# Fitting a nanobody to a bacterial PIN domain

A protein surface that mixes oily side chains with charged ones asks two things of a binder. It must cover the nonpolar groups closely enough to displace water, and it must offer a partner to any charge it buries along the way. The target here, a PIN domain nuclease from a bacterial toxin-antitoxin system, poses that problem across its helices and loops.

Target sequence: MKLLLDTQAFLWMQVSPERLGPKAIRLVQDPANELLLSSASSWEIAIKYAIDKLPLPEPPSKYVPDRMASSGVTALPIAHSHALHVADLPQHHRDPFDRLIIAQARMDRLTVLTADRTFDKYDVKVRWAA

Starting nanobody (VHH): QVQLVESGGGLVQAGGTLKLSCAASGSLSGFLDLAWYRQAPGKQRELVASIFFDGRTDYADSVKGRFTISKDNAENTLYLRMNSLKPEDTAVYYCKAGRLYSSGPLSYWGQGTQVTVSS

Structure prediction before any mutation:
Amino acid sequence: MKLLLDTQAFLWMQVSPERLGPKAIRLVQDPANELLLSSASSWEIAIKYAIDKLPLPEPPSKYVPDRMASSGVTALPIAHSHALHVADLPQHHRDPFDRLIIAQARMDRLTVLTADRTFDKYDVKVRWAA
Amino acid sequence: QVQLVESGGGLVQAGGTLKLSCAASGSLSGFLDLAWYRQAPGKQRELVASIFFDGRTDYADSVKGRFTISKDNAENTLYLRMNSLKPEDTAVYYCKAGRLYSSGPLSYWGQGTQVTVSS
Repeated sequence: MKLLLDTQAFLWMQVSPERLGPKAIRLVQDPANELLLSSASSWEIAIKYAIDKLPLPEPPSKYVPDRMASSGVTALPIAHSHALHVADLPQHHRDPFDRLIIAQARMDRLTVLTADRTFDKYDVKVRWAA
Repeated sequence: QVQLVESGGGLVQAGGTLKLSCAASGSLSGFLDLAWYRQAPGKQRELVASIFFDGRTDYADSVKGRFTISKDNAENTLYLRMNSLKPEDTAVYYCKAGRLYSSGPLSYWGQGTQVTVSS
């Protein structure tokens, strides 16, 4: 299956891989599954780094691509249709990054890997990171 | 380089309350993942509660609604407030701080503080 990582799940894989639950570990390690990271997550990481709210050992323009490569994570670009689909989502989140990830998952028929139980309130397939 | 020192453990009756503290020798704001673990005799160490850099918290099912994790960046201290304690909460409680380093993840652990809950 195609697994869309939310930002927290991706960062957990890097900083605290032991935090992934046994089901999540099996999903991430299964070669039949494709791991995806949205440009929305890269954007969130870049913004939070720039305002000193996310400490990284190197700039995100190096850190994120290097860790995606070492973790077997494929880039998922944002299309205009993804961004516009956000308007159709119910108002369970205020975080624009999470809402864009949900819109992409709905339109591209992706399963989201997340620890945020709020994702279950949307019409998207979810697998739990923890 | 960073030392973590837990305090606030002790003996308490079932139904009681304790507040654990984890004092860090350096800034907590440089850590992405701060957590409390516990280990009961003869068991593996297990996650109790965590707080991520953006303030999101997570709790083991066995402690949800009873325990609260928090941090104070000005005091460089991580807290665990434990309410409605049960004998099964008896364990050594450890503080953990995780950060990214250029060669991979780096975690620091405290020495632990004993919590004993009598029936």

All structures and binding effects described here are predicted by computation, and none has been measured. Residues are numbered sequentially along each chain, without an antibody numbering scheme. Each candidate is compared with the parent sequence, the best design up to that point. The starting nanobody has no reliably modelled position on the target.

## The three binding loops

F52I+S102W, in CDR2 and CDR3, reduces predicted binding. It trades an aromatic ring for a branched chain and a small hydroxyl for a bulky indole. Neither parent nor candidate docks convincingly, so no contact can account for the result.

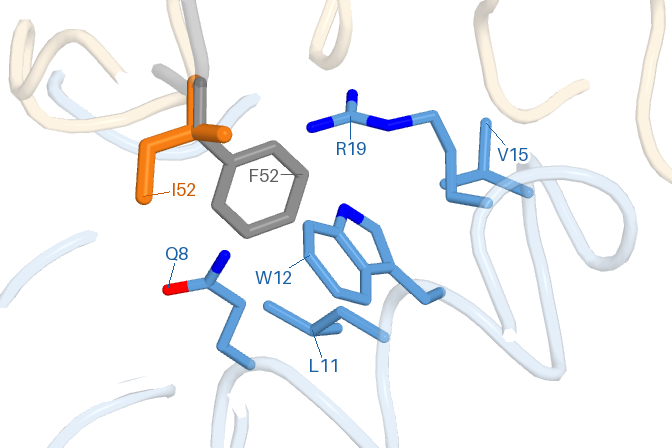
F52I near target Gln8, Leu11, Trp12, Val15 and Arg19, with the old side chain gray, the new one orange and target residues blue. Each close-up shows one of several predicted models, with close polar atoms joined by dashes; only those that persist from model to model count as bonds in the text.

F31L+D58I, in CDR1 and CDR2, is predicted to be harmful. Both new side chains are aliphatic, and one replaces a charge. The placement stays uncertain, and neither edit can be singled out.

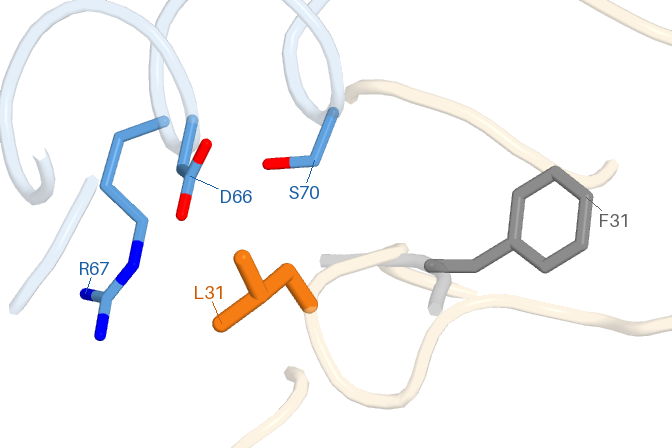
F31L near target Asp66, Arg67 and Ser70, with the old binder laid onto the new pose.

With G30V+S50R, the nanobody is predicted to bind more weakly. Valine restricts the CDR1 backbone, and arginine adds length and positive charge to CDR2, but there is no trustworthy complex in which to judge either.

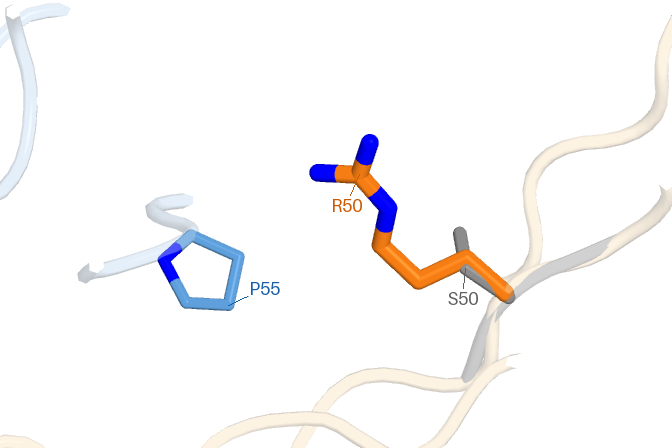
S50R near target Pro55, with the old binder laid onto the new pose.

D58N leaves predicted binding essentially unchanged. It removes a CDR2 charge while keeping the side chain's shape. The docking remains unresolved, and the starting sequence stays the parent.

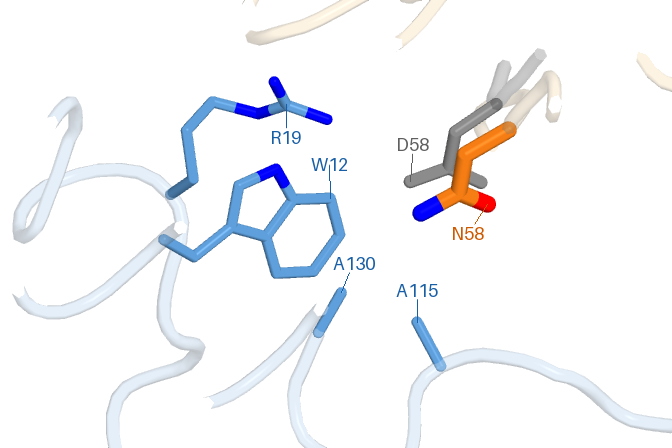
D58N with target Trp12, Arg19, Ala115 and Ala130.

## CDR3 and the surface around target Val15 and Pro57

Y101E improves the modelled interface. The nanobody now has a discernible position, with its Glu101 grazing target Pro57 and Tyr63. Such light contact does not explain the gain, though a charged side chain may suit a largely exposed spot better than a ring does. This candidate becomes the parent.

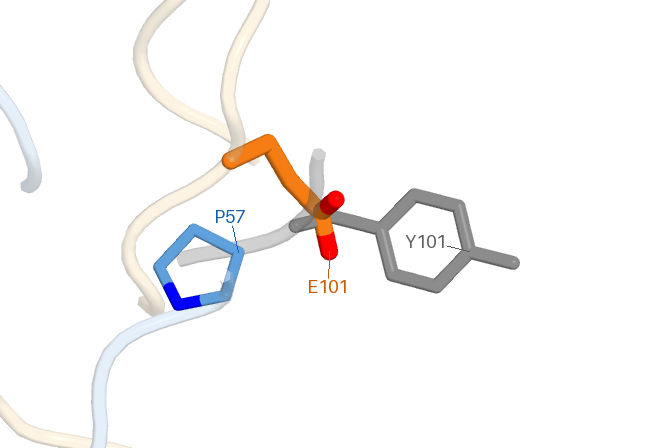
Y101E beside target Pro57.

S102W, this time alone, reduces predicted binding. The parent's Ser102 lies at the edge of target Pro57, Glu58 and Arg67, and with tryptophan there the placement becomes uncertain again. The indole may be too large for this spot, and serine stays.

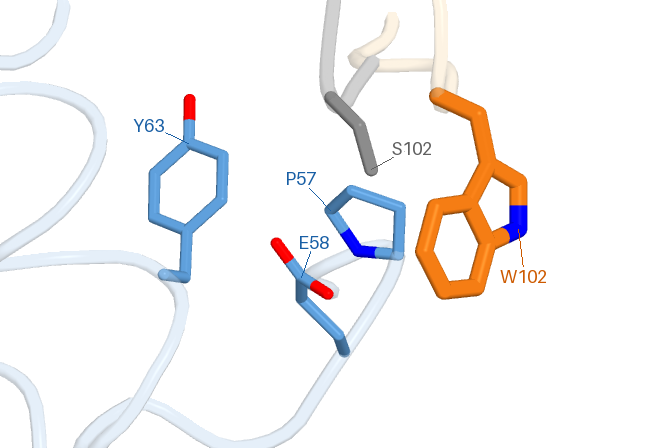
S102W with target Pro57, Glu58 and Tyr63.

G98D+S103W is predicted to bind much more tightly. Binder Gly98 only brushes target Val15, whereas Asp98 forms a hydrogen bond to target Ser16, despite sitting near the like-charged Glu18. Binder Ser103 lightly contacts target Arg67, and Trp103 makes no consistent contact. The new bond may help, or the pair may reshape CDR3, but their contributions cannot be separated. Both are carried forward.

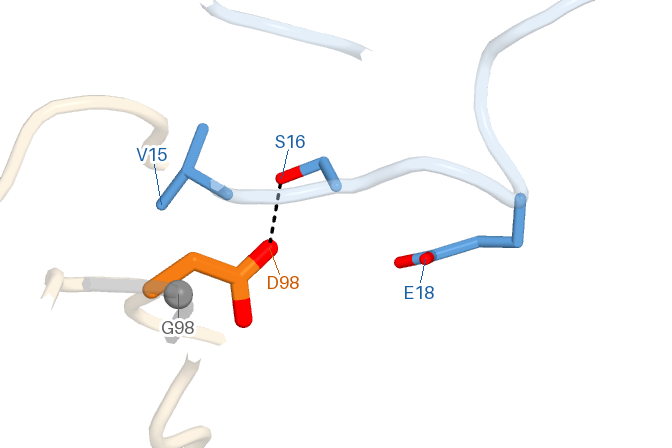
G98D with target Val15, Ser16 and Glu18.

## The face formed by target Gln8 to Glu18

Under F52Q+K96L, the modelled interface deteriorates sharply. In the parent, binder Phe52 rests against target Gln8, Leu11 and Trp12, while binder Lys96 forms a salt bridge with target Glu18. The candidate makes the nonpolar contact polar and removes the charge from the salt bridge, and it no longer docks reliably. Either change could be responsible.

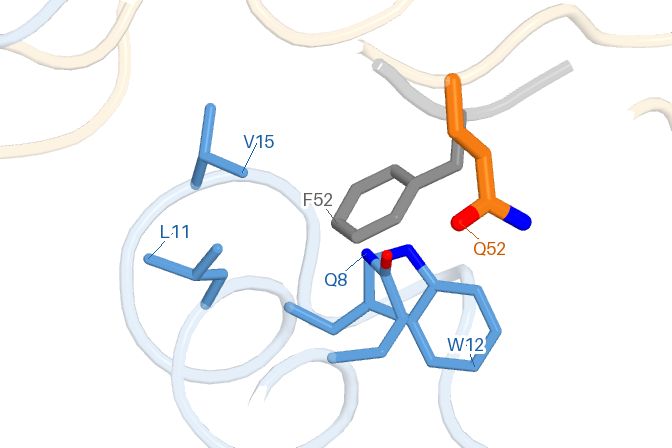
F52Q with target Gln8, Leu11, Trp12 and Val15.

L100N+S102Y, both in CDR3, is predicted to be very harmful. The parent's Leu100 nestles among target Gln14, Val15, Pro57 and Tyr63, and its Ser102 skims Pro57 and Glu58. The candidate has no dependable placement. Asparagine is close to leucine in size, but its amide is costly to bury without partners. Tyrosine may also crowd position 102, as tryptophan seemed to.

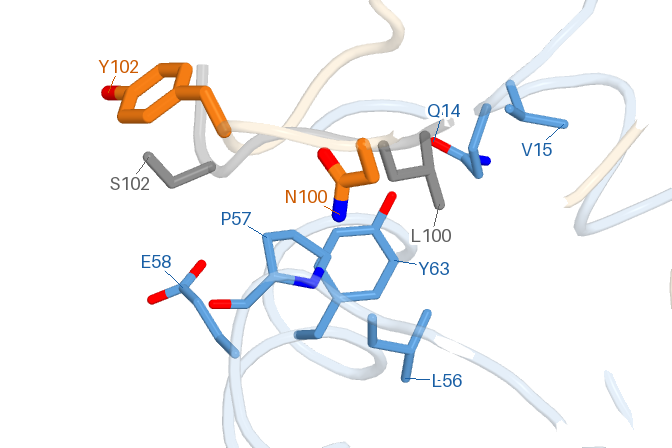
L100N+S102Y laid onto the earlier design's pose, with target Gln14, Val15, Leu56, Pro57, Glu58 and Tyr63.

Predicted binding is improved by G30S+P105G. In CDR1, Ser30 grazes target Pro55 just as glycine did. In CDR3, Pro105 sits against target Val15, while Gly105 only skims Gln14 and Val15.

The larger changes lie elsewhere. Binder Leu32 shifts from target Leu54 and Pro55 to Leu11, binder Phe53 meets target Lys53, and binder Ser102 gains a backbone hydrogen bond to target Arg67. Binder Asp33 loses its hydrogen bond to target Ser16. Moving a flexible glycine from one loop to another may let the nanobody settle differently. The pair joins the parent sequence.

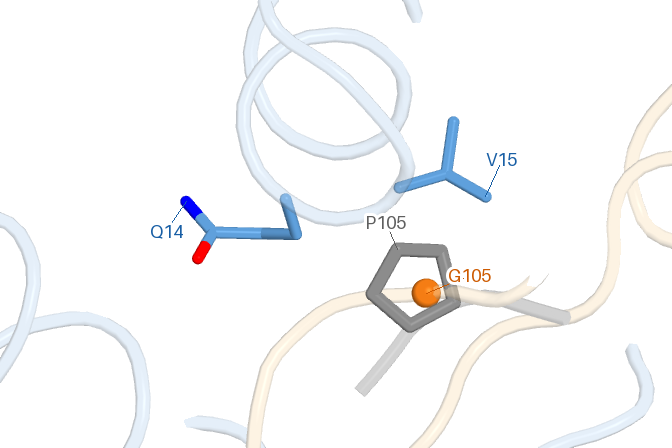
P105G beside target Gln14 and Val15.

L100E+G104L greatly reduces predicted binding. The parent's Leu100 covers target Gln14, Val15 and Tyr63, and its Gly104 passes close to Gln14, Val15 and Arg67. The candidate loses its defined position. A carboxylate probably suits this partly nonpolar patch poorly, and leucine may not fit where glycine does. Both replacements of Leu100 have been polar, but each came with a second edit.

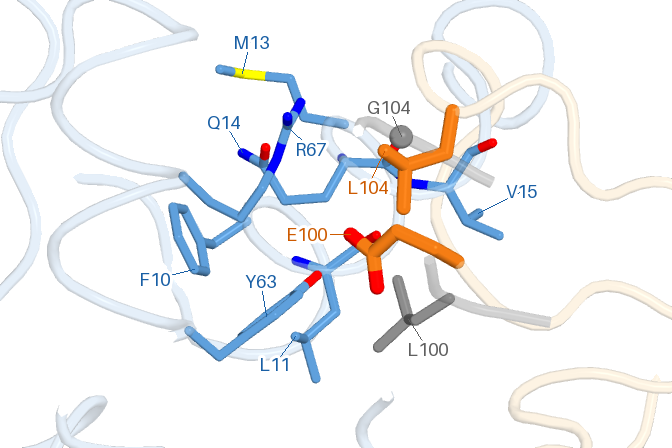
L100E+G104L laid onto the earlier design's pose, with target Phe10, Leu11, Met13, Gln14, Val15, Tyr63 and Arg67.

## CDR1 and CDR2 around target Trp12, Arg19 and Lys53

With D33N+E101I, the nanobody is predicted to bind far more weakly. Binder Asp33, in CDR1, forms a salt bridge with target Arg19, while the neutral Asn33 makes only glancing contact with Trp12 and Arg19. Binder Ile101 brushes target Pro57 and Tyr63 as glutamate did. The lost charge pair is the visible explanation, although a greasy residue at position 101 may carry its own cost.

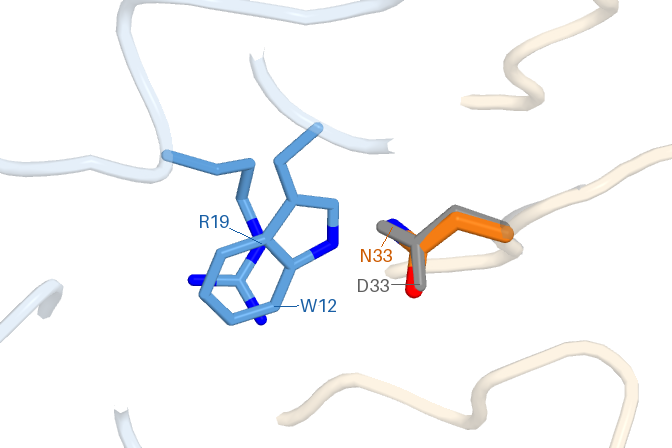
D33N with target Trp12 and Arg19.

F53Y+D58N, both in CDR2, is predicted to be helpful. Binder Tyr53 lies against target Lys48, Lys53 and Leu54, as phenylalanine did. A ring suits the hydrocarbon stems of lysines, and a hydroxyl may be comfortable near their charged tips. Binder Asn58 just reaches target Ala130, where aspartate had no stable contact, and binder Asp33 gains a hydrogen bond to target Trp12. D58N was harmless earlier, but in a poorly placed parent, so that result cannot assign the credit here. Both edits are kept.

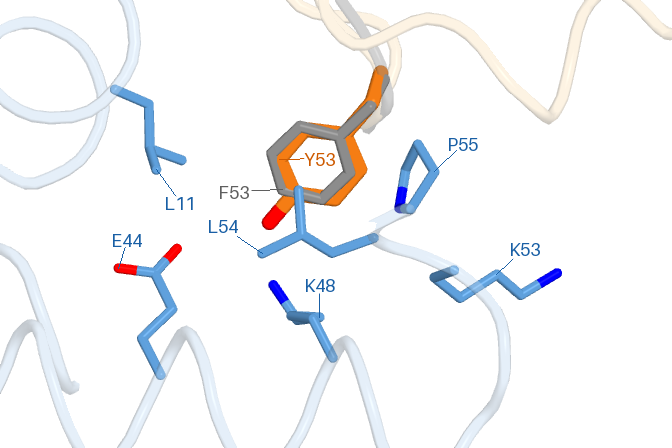
F53Y with target Leu11, Glu44, Lys48, Lys53, Leu54 and Pro55.

The modelled interface deteriorates markedly with D33T+R56H. Binder Thr33 keeps the hydrogen bond to target Trp12 but loses the salt bridge to Arg19. In CDR2, Arg56 leans on target Gln8, and the shorter His56 makes no lasting contact. The backbone bond from binder Ser102 to target Arg67 also disappears. As with asparagine, a neutral residue at position 33 accompanies a large predicted loss, which suggests that the charge matters.

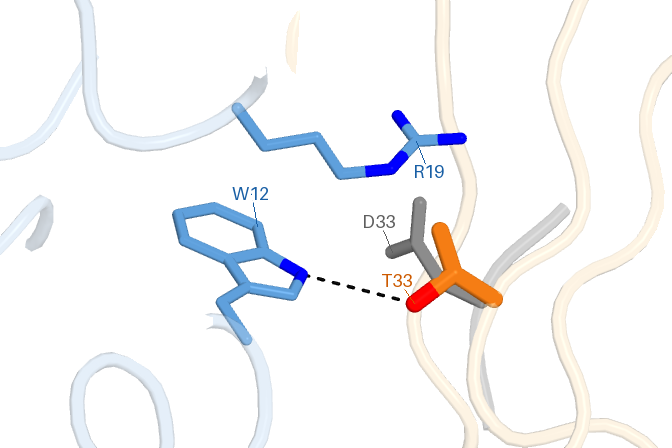
D33T with target Trp12 and Arg19.

S29K+F52V reduces predicted binding. In CDR1, Lys29 only grazes target Pro55, like the serine it replaces. Binder Val52 retains contact with target Gln8 but gives up the contacts that Phe52 makes with Leu11 and Trp12. Binder Tyr53 leaves target Lys53, meets Leu11 and forms a hydrogen bond to Glu44. Valine appears too small to cover this patch, and the neighbor's shift does not seem to compensate.

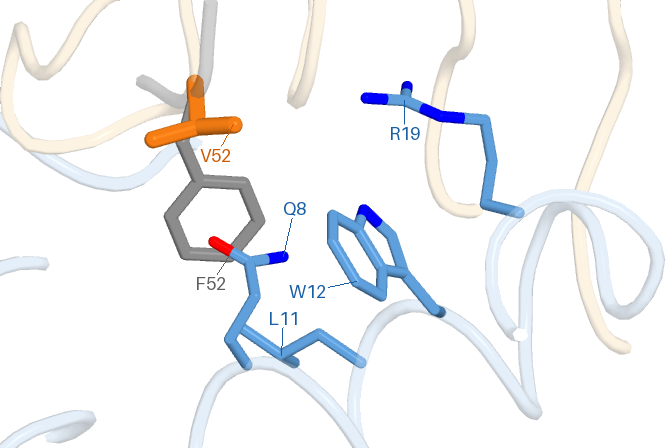
F52V with target Gln8, Leu11, Trp12 and Arg19.

## The assembled interface

The best design carries G30S+F53Y+D58N+G98D+Y101E+S103W+P105G. Its predicted binding is greatly improved over the start, and its interface is modelled with confidence.

Final nanobody: QVQLVESGGGLVQAGGTLKLSCAASGSLSSFLDLAWYRQAPGKQRELVASIFYDGRTNYADSVKGRFTISKDNAENTLYLRMNSLKPEDTAVYYCKADRLESWGGLSYWGQGTQVTVSS

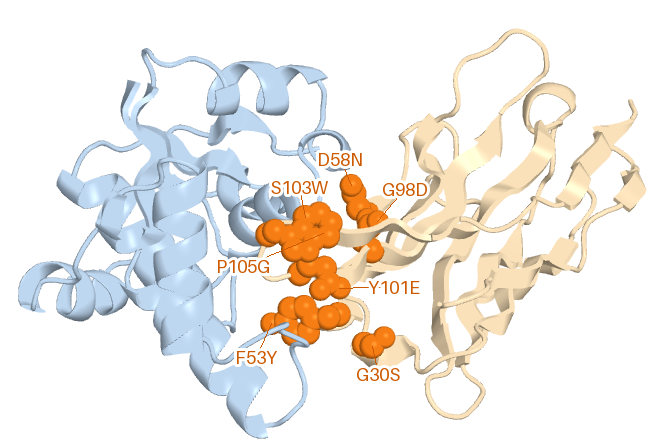
The whole final complex, with the target pale blue, the binder pale orange and side chains that differ from the start as orange spheres.

The predictions favor nonpolar cover for target Leu11, Trp12 and Val15. Binder Phe52 supplies a broad ring over Gln8, Leu11 and Trp12, Leu32 spans Leu11 and Val15, and Leu100 meets Gln14, Val15 and Tyr63. Binder Asp98 also ends up against Val15. To one side, the aromatic Tyr53 lies along target Lys48, Lys53 and Leu54, while the long Arg56 reaches Gln8.

Among the polar contacts, the models favor a carboxylate at binder position 33, paired with target Arg19 and hydrogen-bonded to Trp12. Binder Ser50 also forms a hydrogen bond to Arg19, and Ser102 and Trp103 make backbone hydrogen bonds to target Arg67. Two like-charge pairings remain untested: binder Asp54 near target Glu44, and framework Lys64 near target Arg117.

The predictions argue against a bulky ring at binder position 102, the clearest warning because tryptophan was tried there alone. On the evidence of paired edits, they also disfavor neutralizing Asp33, shrinking Phe52, making position 52 or 100 polar, and possibly enlarging Gly104.